Notebook on a nanobody against a stress-response A/B barrel protein

A leucine near the end of the target's last helix gave this site its character: it was a greasy patch with charged neighbors on the same helix, and a short strand began just beyond it. The target was a stress-response A/B barrel domain-containing protein from the Bacteroidota/Chlorobiota group, and the binder was a nanobody. The structures and the effect of every mutation came from a structure prediction model's view of the interface, and no experiment has confirmed any of them.

Target sequence: MLKHIVMFKLKEDYQGKDKSSLAKEIKEALEKLPSLIPQIKHYEVGINQLDDPRAYDIVLVSAFENKDELEIYRNHSAHKKTLEFILERALDAKVVDYFI
Starting nanobody sequence: QVQLVESGGGLVQAGGSLRLSCAVSGRISEIAAMGWFRQAPGKEREFVATIILEYDITLYADSVKGRFTISRDTAKNMVFLQMNSLKIEDTALYYCAVLGRRGYIAFEPAETYSYWGQGTQVTVSS

Modelled complex:
Amino acid sequence: MLKHIVMFKLKEDYQGKDKSSLAKEIKEALEKLPSLIPQIKHYEVGINQLDDPRAYDIVLVSAFENKDELEIYRNHSAHKKTLEFILERALDAKVVDYFI
Amino acid sequence: QVQLVESGGGLVQAGGSLRLSCAVSGRISEIAAMGWFRQAPGKEREFVATIILEYDITLYADSVKGRFTISRDTAKNMVFLQMNSLKIEDTALYYCAVLGRRGYIAFEPAETYSYWGQGTQVTVSS
């Protein structure tokens, strides 16, 4: 199994919506992907709830069978549309990939 | 080496349009993103727009969204910025920028980009 973990730091404001609203929108968009992309074996989206100046705002915790299935996910049209949505609202992203 | 050359700047009345071009020359094995930044006198350089080549995703600063359109010509290594409904606040030196490597990184900070042009002046008059 390949774990794919992504953290996003969001803008404080985007088109009149605050960070909390942006995080909820991103979570909803991400949570549609498991029904569209069979390669996803695990998919959890968490919104940061503790006040820490070091904290990012939202995390994706996902799993795939192997690297090839992760690449199918990355190139899927539904993923690309969701990524565009996220990048309009995000300041930064960090990724960790590891095998279990 | 990589060189970036901007063109298409000039003087235009408010409400008008301009099209900026940027030609990328030299040997570069990967271009991950191509973007536009601007700097008004006495201000910091600010993000305008970028195109992320792997996914063909475009990003825009809020101040230009709906008015400006970024596009590219992959065969000629060119990026364009169509600027419509220009405002006096759009007056700045406009820079083309290129990210020459891939990865999950932020695309709005100027520090992300590896190569820069000399800039082309856009002046919007009332």

Both chains are numbered sequentially, not by an antibody scheme. The leucine is the target's Leu87. Leu83 lies one helical turn before it, and Lys80, Glu84 and Glu88 supply the charges. In the starting nanobody, three CDR2 residues lined this helix: Tyr55 lay against Lys80 and Leu83, Ile57 against Leu83 and Glu84, and Leu59 against Leu87 and Glu88. From the framework, Lys65 hydrogen bonded to the target's Tyr14 and paired with Glu88. In CDR3, Glu108 formed a salt bridge with the target's Lys11. This nanobody was the first current lead.

The first design carried Ile57Val in CDR2, where the isoleucine had rested on the target's Leu83 and Glu84. The mutation was predicted to weaken binding, and the current lead stayed as it was. The model no longer placed the binder with confidence, so no new contacts could be read. Valine is one carbon smaller, and it probably covered less of the greasy surface.

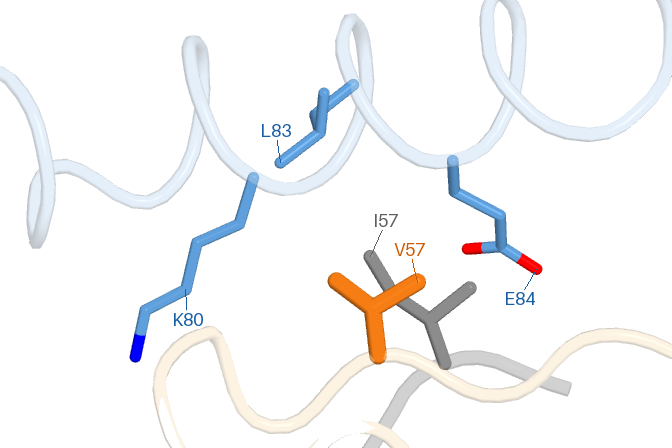
Ile57Val beside the target's Lys80, Leu83 and Glu84, with the old side chain in gray, the new one in orange and the target's residues in blue. These views use one predicted model apiece and draw its polar contacts as dashes; the description keeps to bonds found in a majority of the models.

The next design carried Glu108Asp in CDR3, at the residue paired with the target's Lys11. The calculation disfavored it, and the lead was kept. Here too the docking became uncertain. Aspartate has the same charge on a shorter side chain, so it may not have reached the lysine as well.

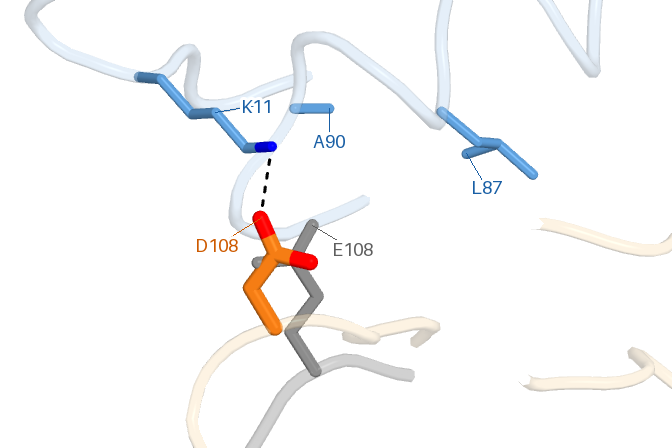
Glu108Asp near the target's Lys11, Leu87 and Ala90.

Ile52Lys came next, also in CDR2. The isoleucine had made only a light contact with the target's Leu87. Predicted affinity fell sharply, and the mutation was dropped. No trustworthy placement remained to inspect. A likely reason is that lysine brought a positive charge to a place facing a nonpolar leucine.

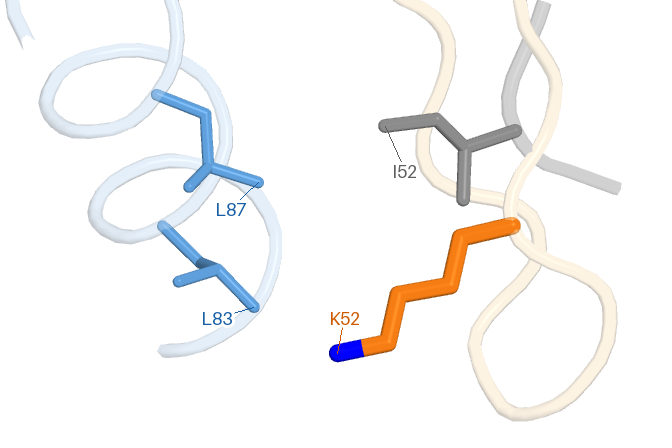
Ile52Lys near the target's Leu83 and Leu87.

Leu59Gln changed the CDR2 residue that covered the target's Leu87 and Glu88. This was a large predicted loss, and the lead did not change. The model could not settle on a binding position. Glutamine is about as long as leucine but polar, which probably made it a poor partner for Leu87.

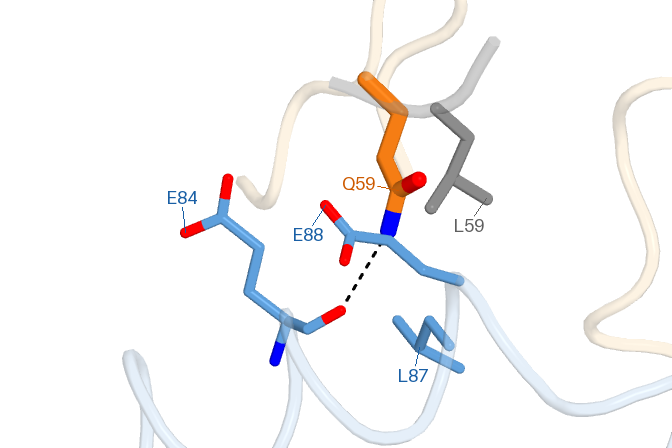
Leu59Gln near the target's Glu84, Leu87 and Glu88.

The following design carried Tyr55Trp in CDR2, where the tyrosine had lain against the target's Lys80 and Leu83. The mutation was predicted to strengthen binding, and it was carried forward as the new current lead. Trp55 kept both contacts and added Arg74, with its side chain hydrogen bonding to the backbone of Arg74 and its own backbone hydrogen bonding to Lys80. Elsewhere, the binder's Ala106 now touched the target's Asp92, while its Arg102 came near Arg74, a like charge. The larger aromatic surface probably helped, since it covered more of the helix and could still hydrogen bond.

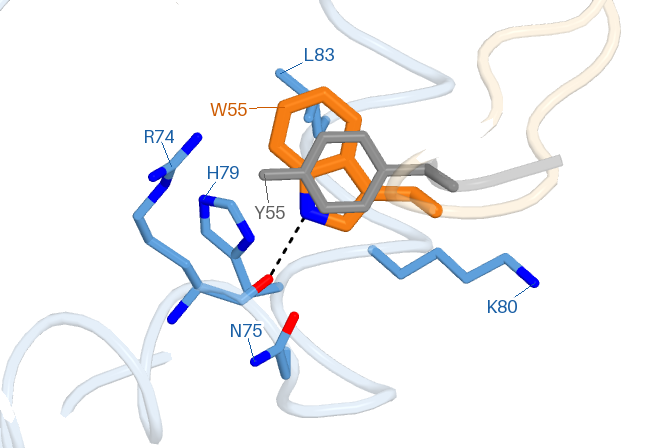
Tyr55Trp among the target's Arg74, Asn75, His79, Lys80 and Leu83.

Glu108Asp was then tried again, this time beside Trp55. The glutamate still held its salt bridge with the target's Lys11. The mutation was expected to reduce affinity greatly, more than in the earlier background, and the lead stood. The predicted docking was lost once more. The shorter acid remains a plausible cause, though the contacts do not show why the penalty grew.

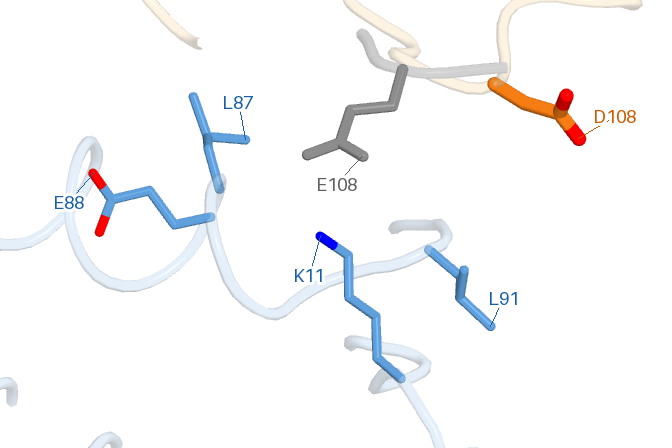
Glu108Asp laid onto the earlier design's pose, near the target's Lys11, Leu87, Glu88 and Leu91.

Ile57His returned to the middle of CDR2. In the current lead, Ile57 touched the target's Lys80 as well as Leu83 and Glu84. The calculation strongly disfavored histidine, and it was not kept. No dependable pose survived. Histidine's polar ring was probably a poor substitute for a purely greasy side chain against Leu83.

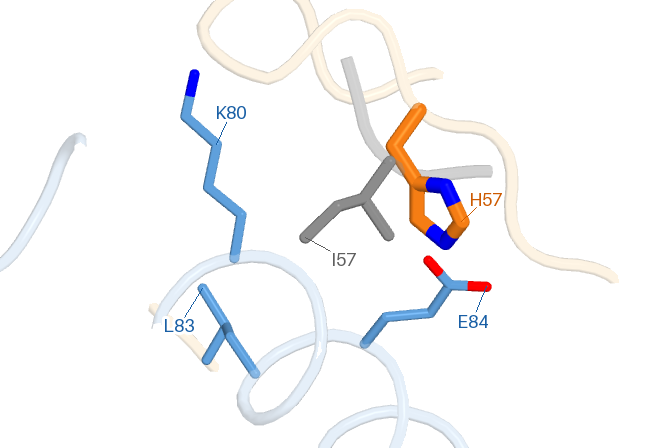
Ile57His near the target's Lys80, Leu83 and Glu84.

Ile105Glu moved to CDR3, where the isoleucine had rested on the target's Ala93. Predicted affinity was essentially unchanged, and the lead kept its isoleucine. Glu105 only grazed Asp92 and Ala93. Ala106 lost its contact with Asp92, and Arg102 no longer sat near Arg74. The small isoleucine contact had probably been contributing little.

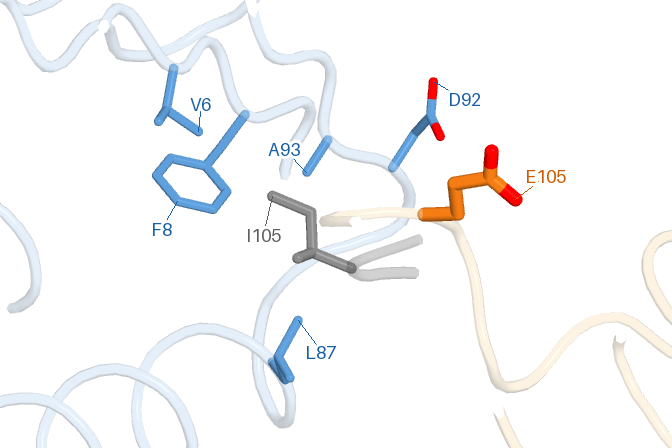
Ile105Glu near the target's Val6, Phe8, Leu87, Asp92 and Ala93.

Ile57Leu kept the side chain greasy at the CDR2 position facing Lys80, Leu83 and Glu84. It was a large predicted loss, and the lead was retained. The model again had no firm placement for the binder. Leucine has the same number of carbons as isoleucine but branches at a different point, so shape probably mattered here as well as greasiness.

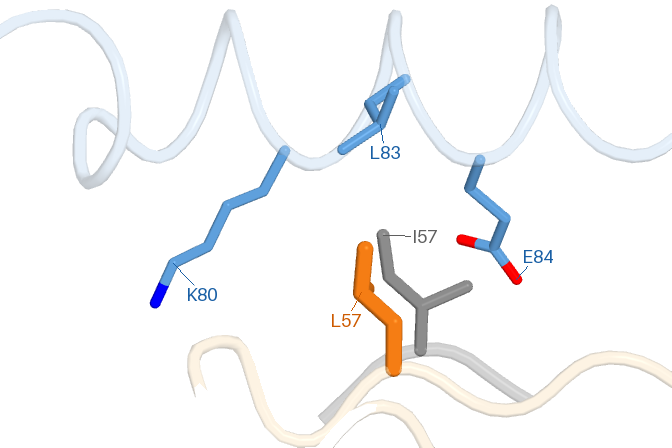
Ile57Leu near the target's Lys80, Leu83 and Glu84.

Pro109Val changed a CDR3 residue that had only brushed the target's Leu91. The calculation saw no real difference, and the mutation was not carried forward. Val109 made no lasting contact with the target, and Arg102 moved away from Arg74. So slight a contact was probably worth little in the first place.

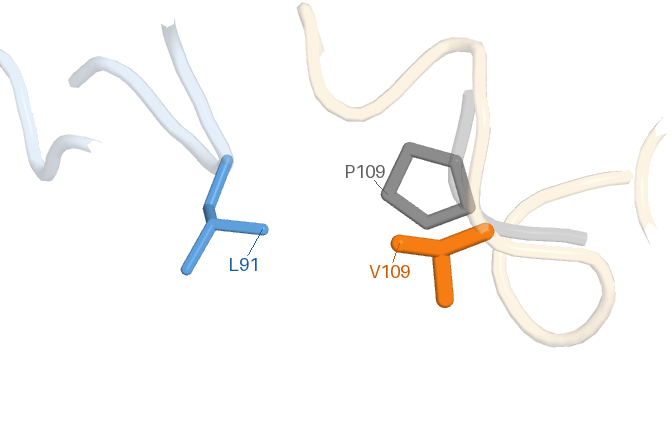
Pro109Val near the target's Leu91.

Ile57Tyr put an aromatic ring at the same CDR2 position, in place of the isoleucine on Lys80, Leu83 and Glu84. Predicted affinity dropped by a wide margin, and the lead was unchanged. The binder's position could not be predicted reliably. Tyrosine is much bulkier than isoleucine and probably did not fit in the same space.

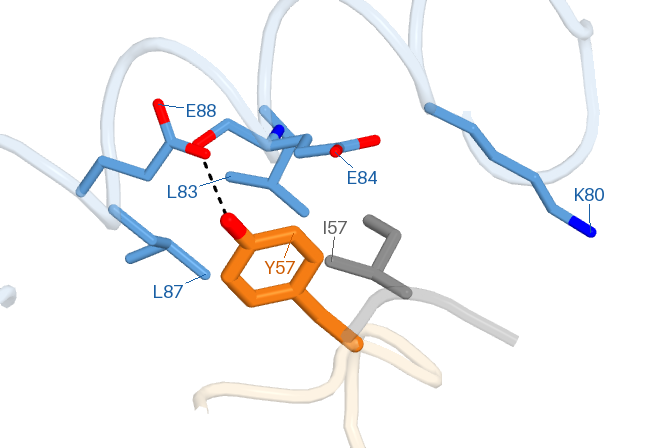
Ile57Tyr near the target's Lys80, Leu83, Glu84, Leu87 and Glu88.

Phe107Trp enlarged an aromatic CDR3 residue that already lay against the target's Leu87. The mutation was predicted to weaken binding, and phenylalanine stayed in the lead. Trp107 still covered Leu87, Ile57 now reached that leucine too, and Arg102 no longer approached Arg74. None of these contacts explains the loss.

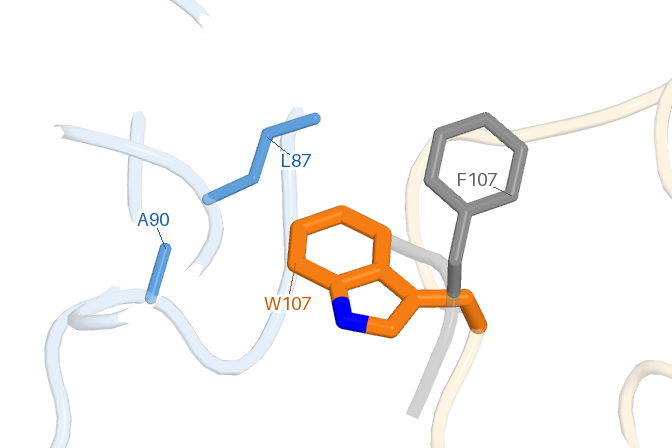
Phe107Trp near the target's Leu87 and Ala90.

Ile52Leu revisited the CDR2 residue with the light contact to the target's Leu87. It was disfavored by the calculation, and the isoleucine was kept. Leu52 made the same faint contact, and the only other change was that Arg102 moved away from Arg74. The contacts leave this result unexplained.

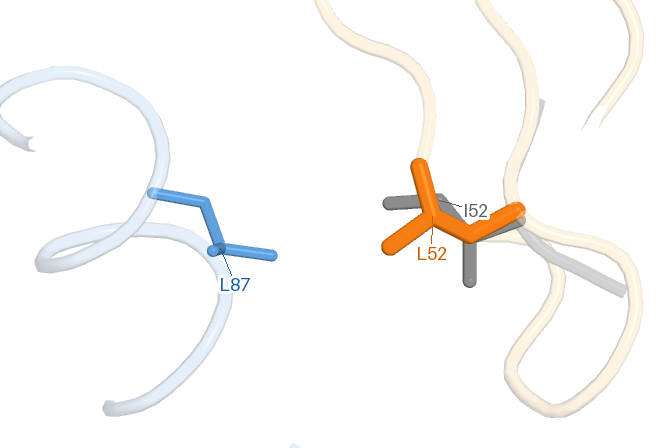
Ile52Leu near the target's Leu87.

Arg102Thr removed a positive charge in CDR3 that sat close to the target's Arg74. Predicted affinity held about level, and the mutation was left out of the lead. Thr102 had no steady contact with the target. The nearness of two like charges had probably cost little.

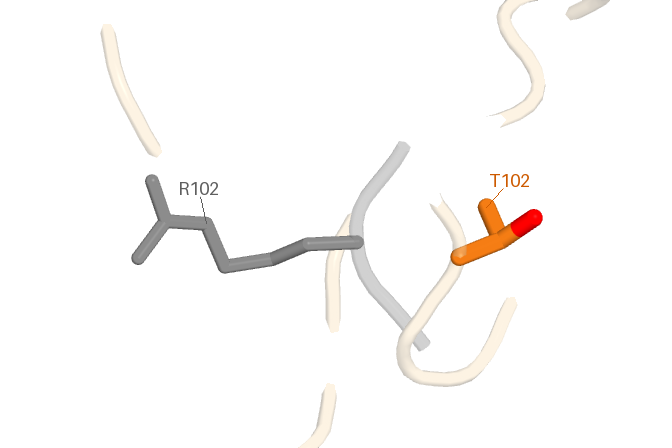
Arg102Thr, with the old binder laid onto the new pose and no target residue close enough to be drawn.

The next design combined two CDR3 mutations, Ala106Arg and Glu108Tyr. Ala106 had rested on the target's Asp92, and Glu108 had held the salt bridge with Lys11. Together they were predicted to strengthen binding, and both entered the current lead beside Trp55. Arg106 formed a salt bridge with Asp92. Tyr108 lay against Lys11, and its side chain hydrogen bonded to the backbone of Leu87. Opposite charges at Asp92 and an aromatic ring over Lys11 are both plausible sources of the gain, but the two mutations were never separated, so it cannot be divided between them.

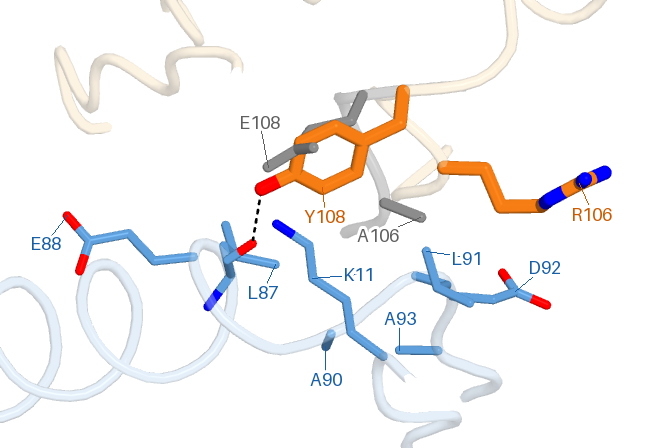
Ala106Arg and Glu108Tyr near the target's Lys11, Leu87, Glu88, Ala90, Leu91, Asp92 and Ala93.

Ile57Gln tested a polar side chain in CDR2, where the isoleucine now touched the target's Leu83 and Glu84. A large drop in affinity was predicted, and the lead was kept. Confidence in the docking disappeared. Glutamine's polar end was probably poorly suited to Leu83.

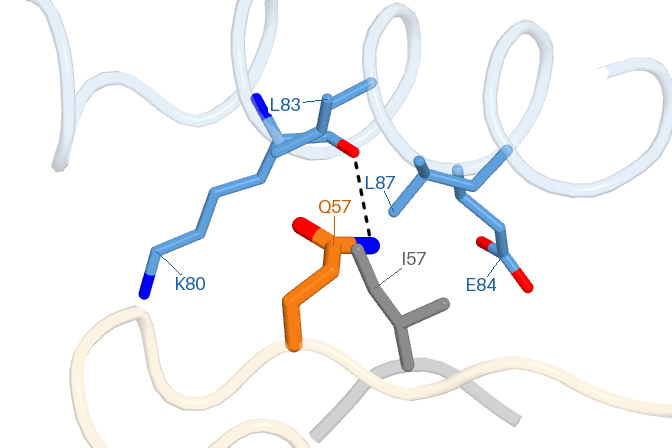
Ile57Gln near the target's Lys80, Leu83, Glu84 and Leu87.

Ile105Trp returned to the CDR3 residue resting on the target's Ala93. The calculation favored it by a large margin, and it joined the current lead. Trp105 still touched Ala93 and now also covered Leu83, Leu87 and Val95. A broad aromatic side chain spanning several nonpolar residues is the likely reason, and this mutation was made alone.

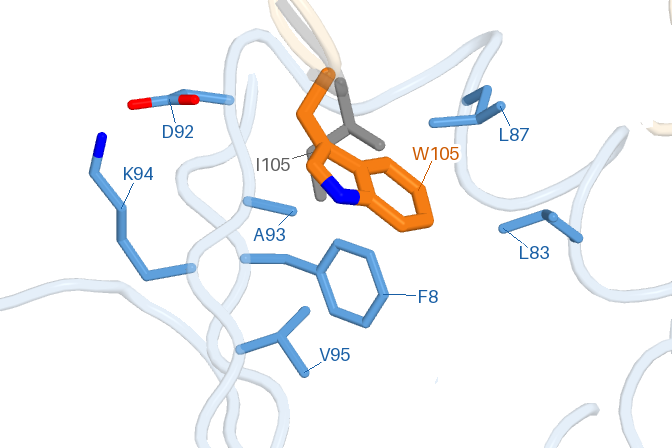
Ile105Trp among the target's Phe8, Leu83, Leu87, Asp92, Ala93, Lys94 and Val95.

Another design paired Ile57Lys with Thr58Val in CDR2. Ile57 had lain on the target's Leu83 and Glu84, while Thr58 had just reached Glu84. Together they were expected to reduce affinity greatly, and neither was kept. The predicted pose became unreliable. Lysine's charge beside Leu83 is a plausible cause, but the pair was not separated.

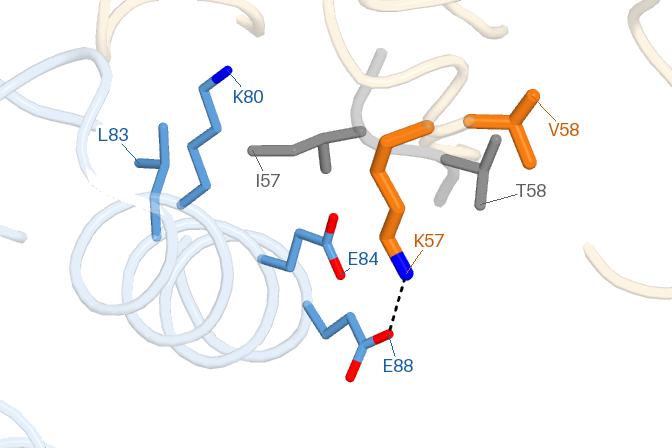
Ile57Lys and Thr58Val near the target's Lys80, Leu83, Glu84 and Glu88.

The overall best design was therefore the lead carrying Tyr55Trp, Ile105Trp, Ala106Arg and Glu108Tyr, with a large predicted gain over the starting nanobody.

Final nanobody sequence: QVQLVESGGGLVQAGGSLRLSCAVSGRISEIAAMGWFRQAPGKEREFVATIILEWDITLYADSVKGRFTISRDTAKNMVFLQMNSLKIEDTALYYCAVLGRRGYWRFYPAETYSYWGQGTQVTVSS

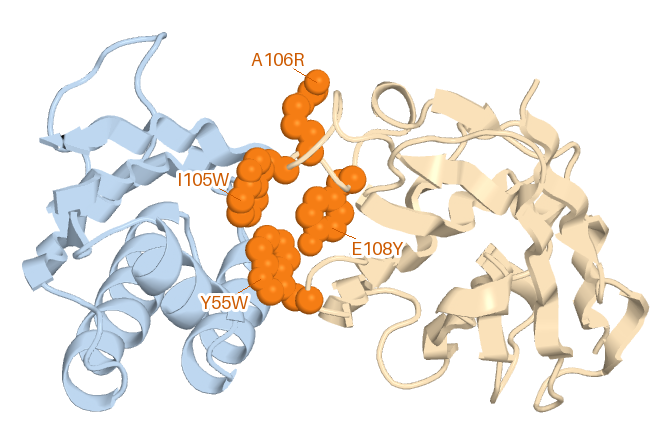
The whole final complex, with the target in pale blue, the binder in pale orange and the side chains that differ from the start as orange spheres.

For this target, the predictions favor a binder that covers Leu83 and Leu87 with greasy and aromatic side chains and meets the charges around them. In CDR2 they favor tryptophan at 55, against Lys80 and Leu83 with a hydrogen bond to the backbone of Arg74. They favor isoleucine at 57, where every replacement tried was a predicted loss, whether smaller, larger, polar or merely branched differently. Leucine at 59 is favored over glutamine, and isoleucine at 52 over leucine or lysine. In CDR3, a tryptophan at 105 reaching Leu83, Leu87, Ala93 and Val95 gave the clearest single gain, and phenylalanine at 107 was preferred to tryptophan, so a bigger ring is not always better. Arginine at 106, facing Asp92, and tyrosine at 108, beside Lys11, are favored as a pair, with their separate shares unknown. If 108 stays acidic, glutamate is preferred to aspartate. In the final model, the binder's Glu54 paired with Arg74 and its Lys65 with Glu88. Both fit the charges they face, but neither was varied. What the predictions advise against is a polar or charged side chain over the leucines and any change at Ile57. Positions 102 and 109 appear more tolerant, judging from one substitution at each.